A nanobody against a Novosphingobium DUF3253 domain-containing protein

The starting design was a nanobody (VHH) set against several strands and a neighboring loop of a DUF3253 domain-containing protein from Novosphingobium. Structures and binding outcomes alike were computed, not measured. Residues are numbered sequentially along each chain, not by an antibody scheme.

Target sequence: MKVDQRGARSEIVVDAELVNWMLVRDIDPFDHAKVRVRLAGQILKDRLGRFADRSWIITSPVRSRRHLIAAGAVVRTHGSTYRLLRRSDREDLELD

Starting nanobody: EVQLVESGGGLVQAGGSLRLSCVASGITIGGDMMAWYRQPPGNERDWVATIFLRLTFYADSVKGRFTVSRDNAKNTLYLQMNSLEPEDTATYYCWDSSNNIWGQGTLVTVSS

The two are predicted to dock like this:
Amino acid sequence: MKVDQRGARSEIVVDAELVNWMLVRDIDPFDHAKVRVRLAGQILKDRLGRFADRSWIITSPVRSRRHLIAAGAVVRTHGSTYRLLRRSDREDLELD
Amino acid sequence: EVQLVESGGGLVQAGGSLRLSCVASGITIGGDMMAWYRQPPGNERDWVATIFLRLTFYADSVKGRFTVSRDNAKNTLYLQMNSLEPEDTATYYCWDSSNNIWGQGTLVTVSS
Repeated sequence: MKVDQRGARSEIVVDAELVNWMLVRDIDPFDHAKVRVRLAGQILKDRLGRFADRSWIITSPVRSRRHLIAAGAVVRTHGSTYRLLRRSDREDLELD
Repeated sequence: EVQLVESGGGLVQAGGSLRLSCVASGITIGGDMMAWYRQPPGNERDWVATIFLRLTFYADSVKGRFTVSRDNAKNTLYLQMNSLEPEDTATYYCWDSSNNIWGQGTLVTVSS
């Protein structure tokens, strides 16, 4: 098979991990076509030093929706990049 | 100068209640993501509660006993603590995500 001695790709910078995460739909009550998606979850390994492990946080909106938002994915928000671990058993949330 | 100042701590018997306040100045807290943390004597800081707009989250150890809330007119974050237990003894800190600032803390001591 092909040789890839250098590890092939640049390591993606992950700012933190989220566990027990769920989607938060941020829907404009006056214009339902304006939907942003945020994540809520327990943060782990925050490289930016903002949060203690297992704090519940809500992220800034996700920058792209063409990627599958699923366990194991790396998701970019306007504020940070998160590795998603196990998804919450709770239902996704909605903001007014 | 952006500042958060906690108050309302004190000595209380187990089963009692306290309400902590966190008054912000130099910023308008509005709908910011804000949180309460606590540091038990000799231990690491633990997360207690988060509020963002109308969403609230609680540590399992305090769920059902503590309520986080905010009064935007008073630029103040609250933590209502009911059914206090000795394990709730800690210095309680509020935190504002937008400015990444902490208050000075307020000590809560729960006696048996």

CDR2 supplied most of the contacts, with Phe52, Leu53, Leu55 and Phe57 spread over a largely hydrophobic patch that included the target's Trp56, Ile58, Leu93 and Leu95. The binder's Thr50 and Arg54 added polar contacts, while its framework residues Tyr37 and Trp47 met the target's Ser55. Met33 in CDR1 and Trp95 in CDR3 both touched the target's Phe51.

1. The first trial modeled aspartate in place of the binder's Phe57, and it appeared to impair binding severely. The ring had rested on the target's Trp56 and Ile58, and without it no reliable pose emerged. A short, charged side chain probably could not cover that nonpolar surface.

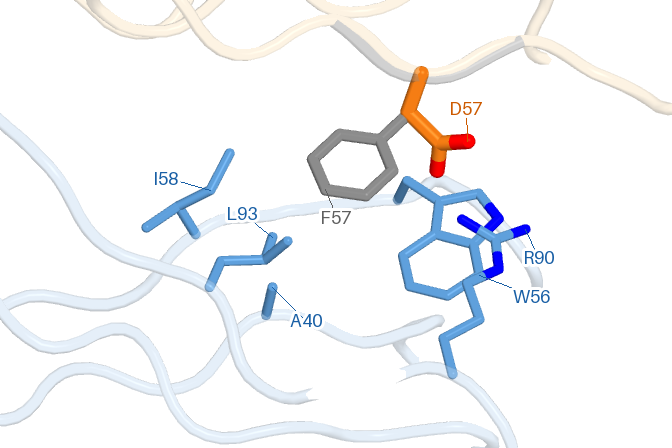
Aspartate (orange) in place of Phe57 (gray), overlaid on the earlier pose, with the target's Trp56, Ile58 and Leu93 in blue. The close-ups each come from a single predicted structure, whose polar contacts are dashed; the discussion ignores those that don't recur across predictions.

2. With leucine in place of the binder's Arg54, the variant was predicted to bind less strongly than the current lead, still the starting design. Arginine had formed a salt bridge with the target's Asp96 and a hydrogen bond to the backbone of Glu94. Leucine can make neither, and it found no lasting contact.

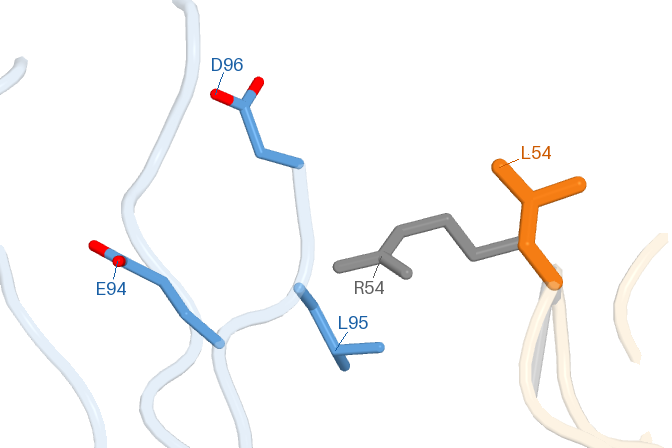
Leucine in place of Arg54, near the target's Glu94, Leu95 and Asp96.

3. Applied to the current lead, glutamate in place of the binder's Leu53 favored binding in the model and was carried forward. Both side chains lay against the target's Leu95, and the binder's Leu55 now also reached the target's Val24. That extra packing may have helped, though no new contact explained a preference for the charge.

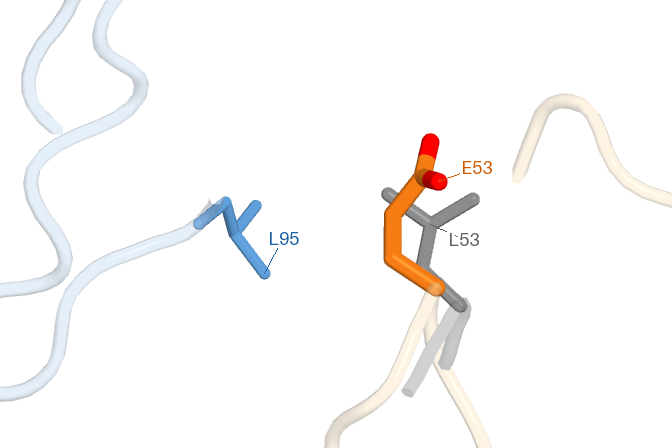
Glutamate in place of Leu53, beside the target's Leu95.

4. Tyrosine in place of the binder's Trp95 appeared beneficial to predicted binding and joined the current lead. The smaller ring met the target's Phe51 just as tryptophan had, so the contacts alone did not account for the gain.

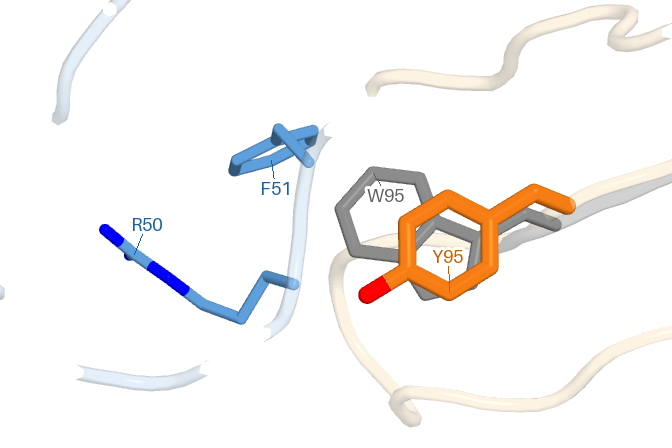
Tyrosine in place of Trp95, with the target's Arg50 and Phe51.

5. Tyrosine in place of the binder's Phe57 rendered it far less potent at binding, by prediction. The packing on the target's Trp56 and Ile58 gave way to an uncertain pose. Only a hydroxyl had been added, which suggested that the site tolerated little extra polarity or length.

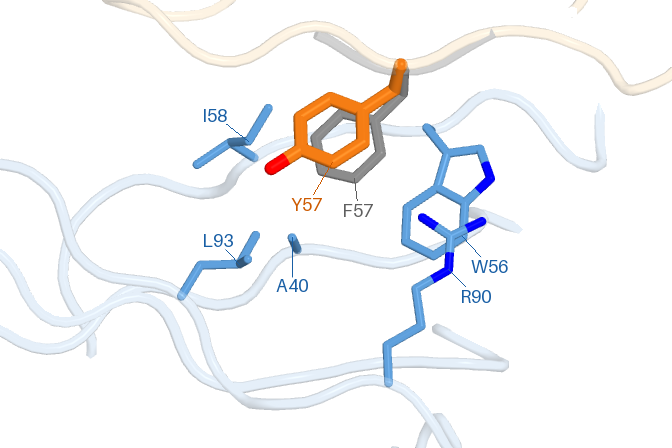
Tyrosine in place of Phe57, overlaid on the earlier pose near the target's Ala40, Trp56 and Ile58.

6. With phenylalanine in place of the binder's Arg54, computed binding strength shrank sharply. Arginine had engaged the target's Glu94 and Asp96, whereas this variant could not be placed reliably. Like leucine, phenylalanine offered neither charge nor a side-chain hydrogen-bond donor, a likely handicap at this acidic spot.

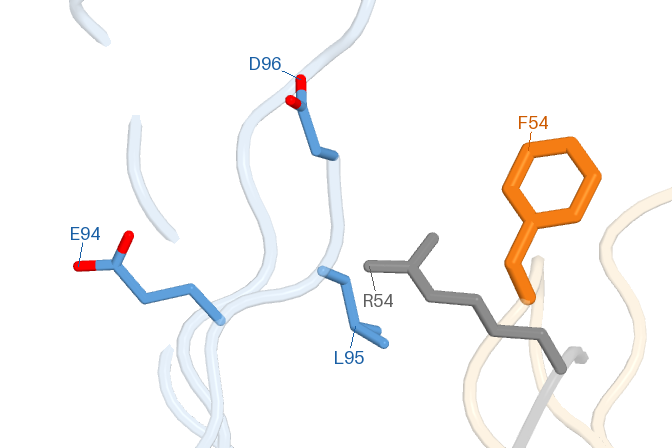
Phenylalanine in place of Arg54, near the target's Glu94, Leu95 and Asp96.

7. Methionine in place of the binder's Ser97 was modeled and appeared to enhance binding, so it entered the current lead. Both residues touched the target's Phe51, but a longer, nonpolar side chain plausibly suited the ring better. The binder's Tyr95 also gained a hydrogen bond to the backbone of the target's Arg50. Meanwhile, the binder's Met33 left Phe51, and its Arg54 lost the bond to the target's Glu94.

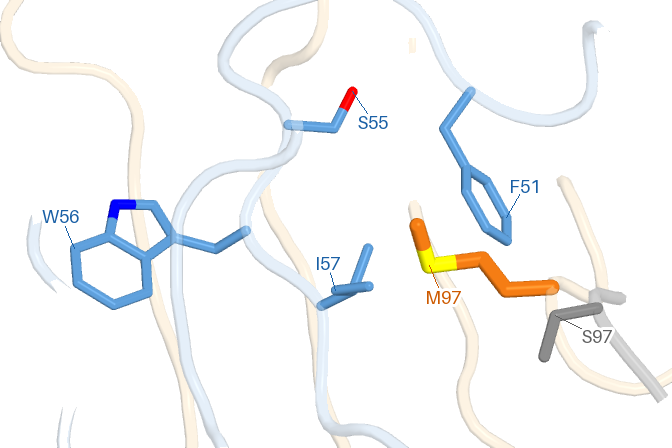
Methionine in place of Ser97, with the target's Phe51, Ser55, Trp56 and Ile57.

8. With arginine in place of the binder's Tyr95, predicted binding seemed much weaker than in the current lead. Arginine kept the backbone bond to the target's Arg50 and the contact with Phe51. Elsewhere, the binder's Arg54 recovered a salt bridge with the target's Asp96, but its Tyr37 lost a hydrogen bond to the target's Ser55. This exchange did not readily explain so large a drop.

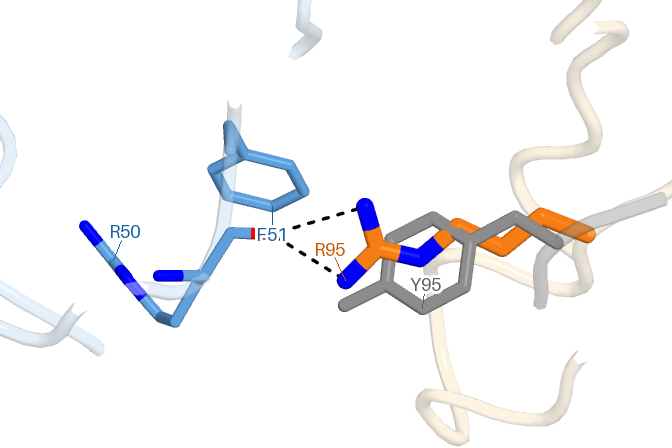
Arginine in place of Tyr95, with the target's Arg50 and Phe51.

9. Applied to the current lead, tryptophan in place of the binder's Thr50 strongly disfavored modeled binding. Threonine had hydrogen-bonded to the backbone of the target's Trp56, and the variant had no dependable pose. So close to a target strand, there was probably no room for a bulky double ring.

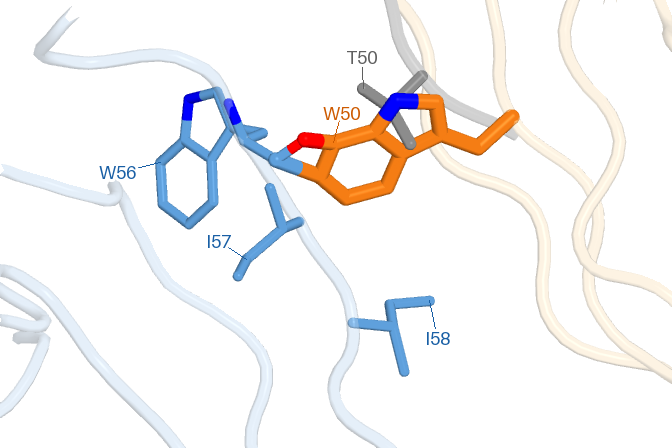
Tryptophan in place of Thr50, beside the target's Trp56, Ile57 and Ile58.

10. Leucine in place of the binder's Phe52 appeared highly detrimental to predicted binding. Phenylalanine had spanned the target's Arg38, Ile58 and Leu95, but with leucine the complex was poorly defined. Hydrophobicity alone seemed insufficient, perhaps because a flat ring can lie against arginine as well as aliphatic side chains.

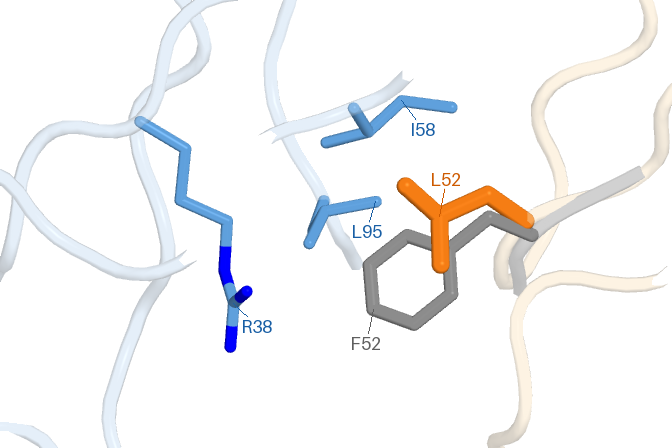
Leucine in place of Phe52, overlaid on the earlier pose by the target's Arg38, Ile58 and Leu95.

11. Arginine in place of the binder's Phe57 made the expected binding far weaker. Once more, no trustworthy pose remained after the ring on the target's Trp56 and Ile58 was replaced. Negative, neutral polar and positive replacements had now fared alike, pointing to a snug, nonpolar site.

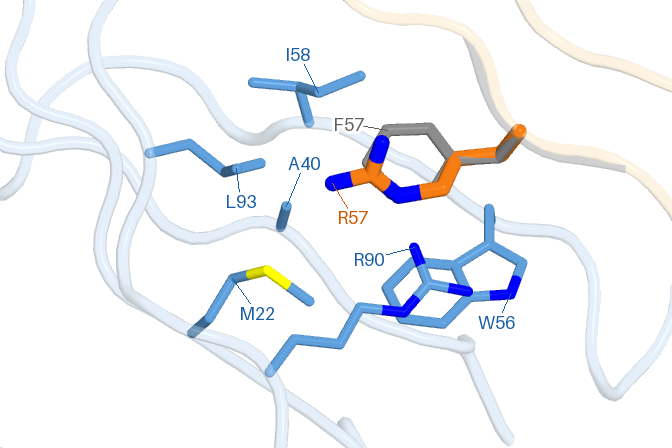
Arginine in place of Phe57, overlaid on the earlier pose near the target's Trp56, Ile58 and Arg90.

12. With tyrosine in place of the binder's Phe52, predicted binding strength persisted at about the same level, and the current lead kept phenylalanine. Tyrosine preserved the contacts with the target's Arg38, Ile58 and Leu95. Unlike position 57, this site apparently had room for a hydroxyl on the ring.

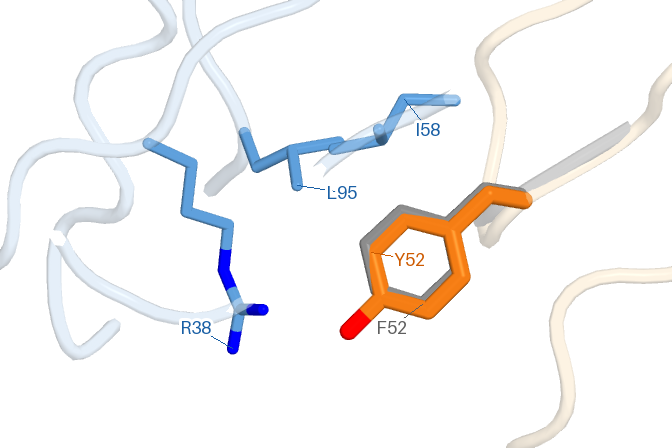
Tyrosine in place of Phe52, with the target's Arg38, Ile58 and Leu95.

13. Isoleucine in place of the binder's Tyr95 was modeled and appeared to impair binding. Tyrosine had bonded to the backbone of the target's Arg50 and leaned on Phe51, while isoleucine held no consistent contact. It was probably too short, and it had no polar group to offer.

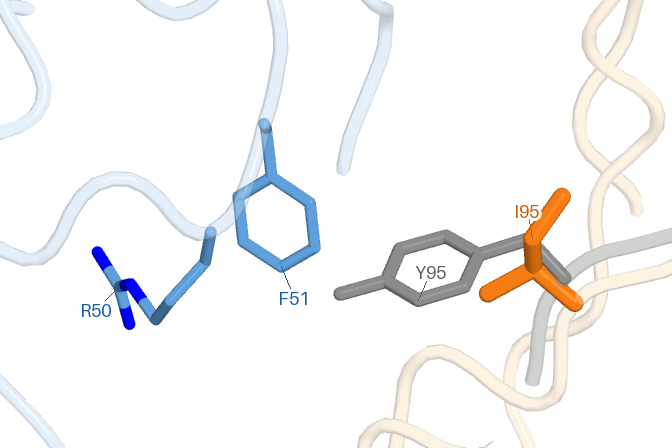
Isoleucine in place of Tyr95, near the target's Arg50 and Phe51.

14. With isoleucine in place of the binder's Leu55, the variant was predicted to bind about as strongly as the current lead, which stayed unchanged. Isoleucine still covered the target's Leu93 and Leu95 but traded Val24 for Ile58, and the binder's Phe57 picked up the target's Ala40. Either branching pattern seemed able to fill this hydrophobic space.

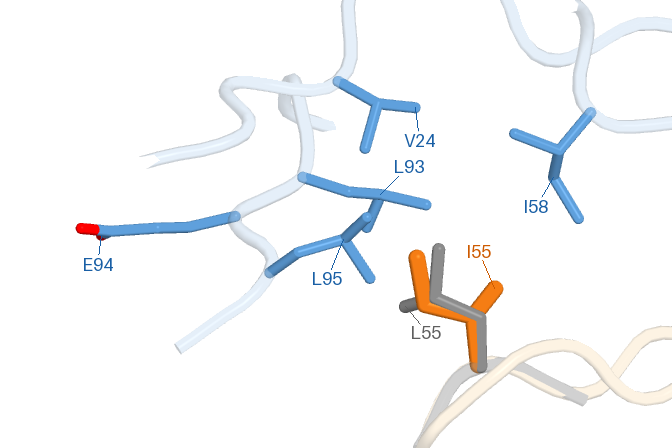
Isoleucine in place of Leu55, among the target's Val24, Ile58, Leu93 and Leu95.

15. Applied to the current lead, serine in place of the binder's Leu55 heavily disfavored computed binding. Leucine had nestled among the target's Val24, Leu93 and Leu95, and the serine variant settled into no credible pose. A small polar residue likely left that surface uncovered.

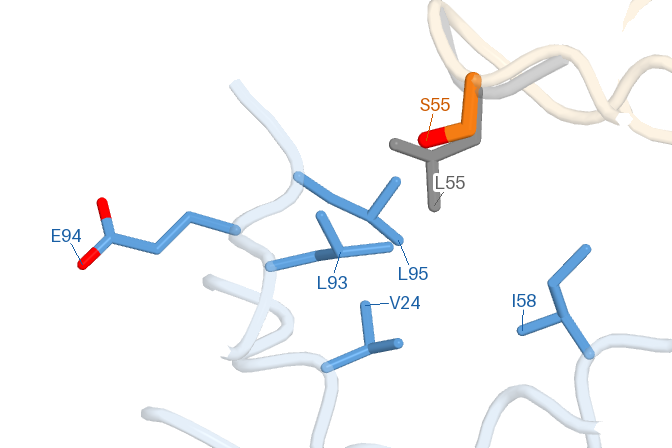
Serine in place of Leu55, overlaid on the earlier pose by the target's Val24, Leu93 and Leu95.

16. Arginine in place of the binder's Thr50 appeared very detrimental to modeled binding. Threonine's bond to the backbone of the target's Trp56 was replaced by no dependable arrangement. Arginine can donate hydrogen bonds, but like tryptophan it was presumably too large here.

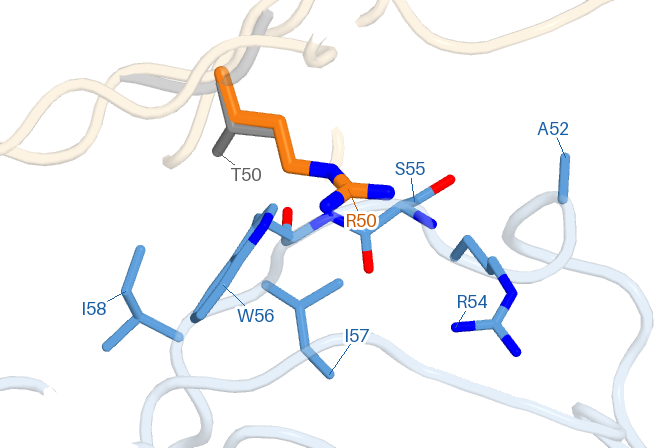
Arginine in place of Thr50, overlaid on the earlier pose near the target's Ser55, Trp56 and Ile57.

17. Isoleucine in place of the binder's Phe52 left it much less potent at binding in the prediction. The ring had joined the target's Arg38, Ile58 and Leu95, and without it the pose became unreliable. Taken with leucine and tyrosine, this suggested a need for an aromatic side chain.

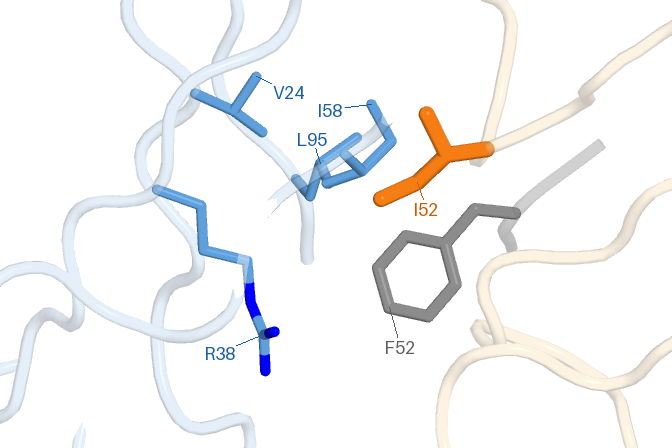
Isoleucine in place of Phe52, near the target's Val24, Arg38, Ile58 and Leu95.

18. With tryptophan in place of the binder's Tyr95, predicted binding strength fell steeply. Tryptophan touched the target's Arg50 and Phe51 but lost the backbone hydrogen bond, although the binder's Arg54 regained its salt bridge with the target's Asp96. The missing bond may have contributed, but it could not be the whole story, since tyrosine was preferred in trial 4 without it.

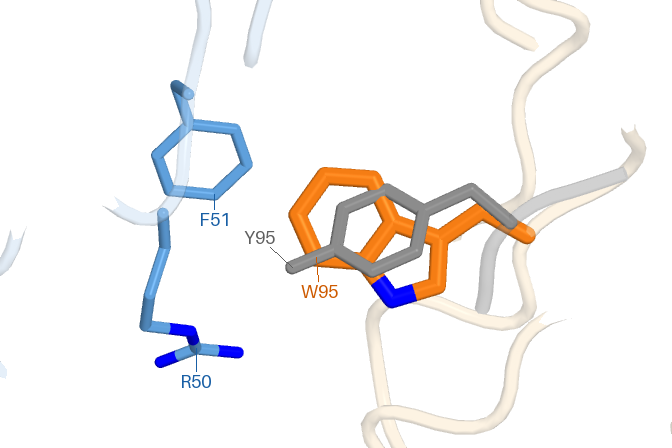
Tryptophan in place of Tyr95, with the target's Arg50 and Phe51.

The best design was the one reached in trial 7, with glutamate in place of Leu53, tyrosine in place of Trp95 and methionine in place of Ser97. Its interface was modeled with confidence, and its predicted binding was far better than that of the starting design.

Final nanobody: EVQLVESGGGLVQAGGSLRLSCVASGITIGGDMMAWYRQPPGNERDWVATIFERLTFYADSVKGRFTVSRDNAKNTLYLQMNSLEPEDTATYYCYDMSNNIWGQGTLVTVSS

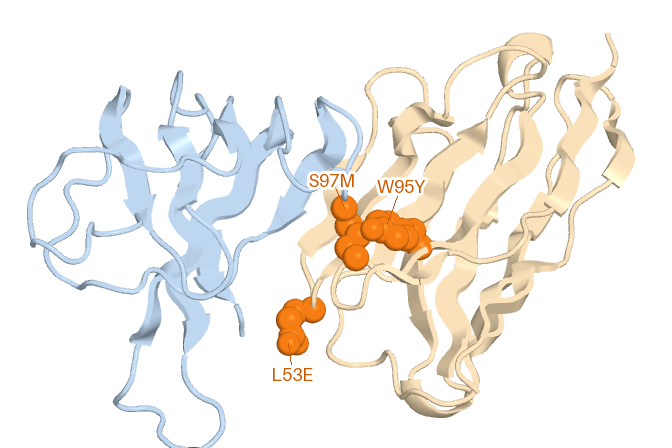
The whole final complex, with the target pale blue, the binder pale orange and the side chains that differ from the start as orange spheres.

Overall, the predictions favored a binder that covered the target's hydrophobic strands with well-fitted CDR2 side chains. That meant phenylalanine at binder position 57 against the target's Trp56 and Ile58, phenylalanine or tyrosine at 52 across Arg38, Ile58 and Leu95, and leucine or isoleucine at 55 over Leu93 and Leu95. Around this core, they favored the binder's small Thr50 bonding to the target's backbone, its Arg54 facing the target's Asp96, and glutamate over leucine at 53. At the target's Arg50 and Phe51 loop, they preferred tyrosine at binder position 95, with methionine beside it at 97.

The substitutions to avoid, by the same predictions, were charge or a hydroxyl at binder position 57, aliphatic residues at 52, serine at 55, large side chains at 50, hydrophobic ones at 54, and arginine, isoleucine or tryptophan at 95.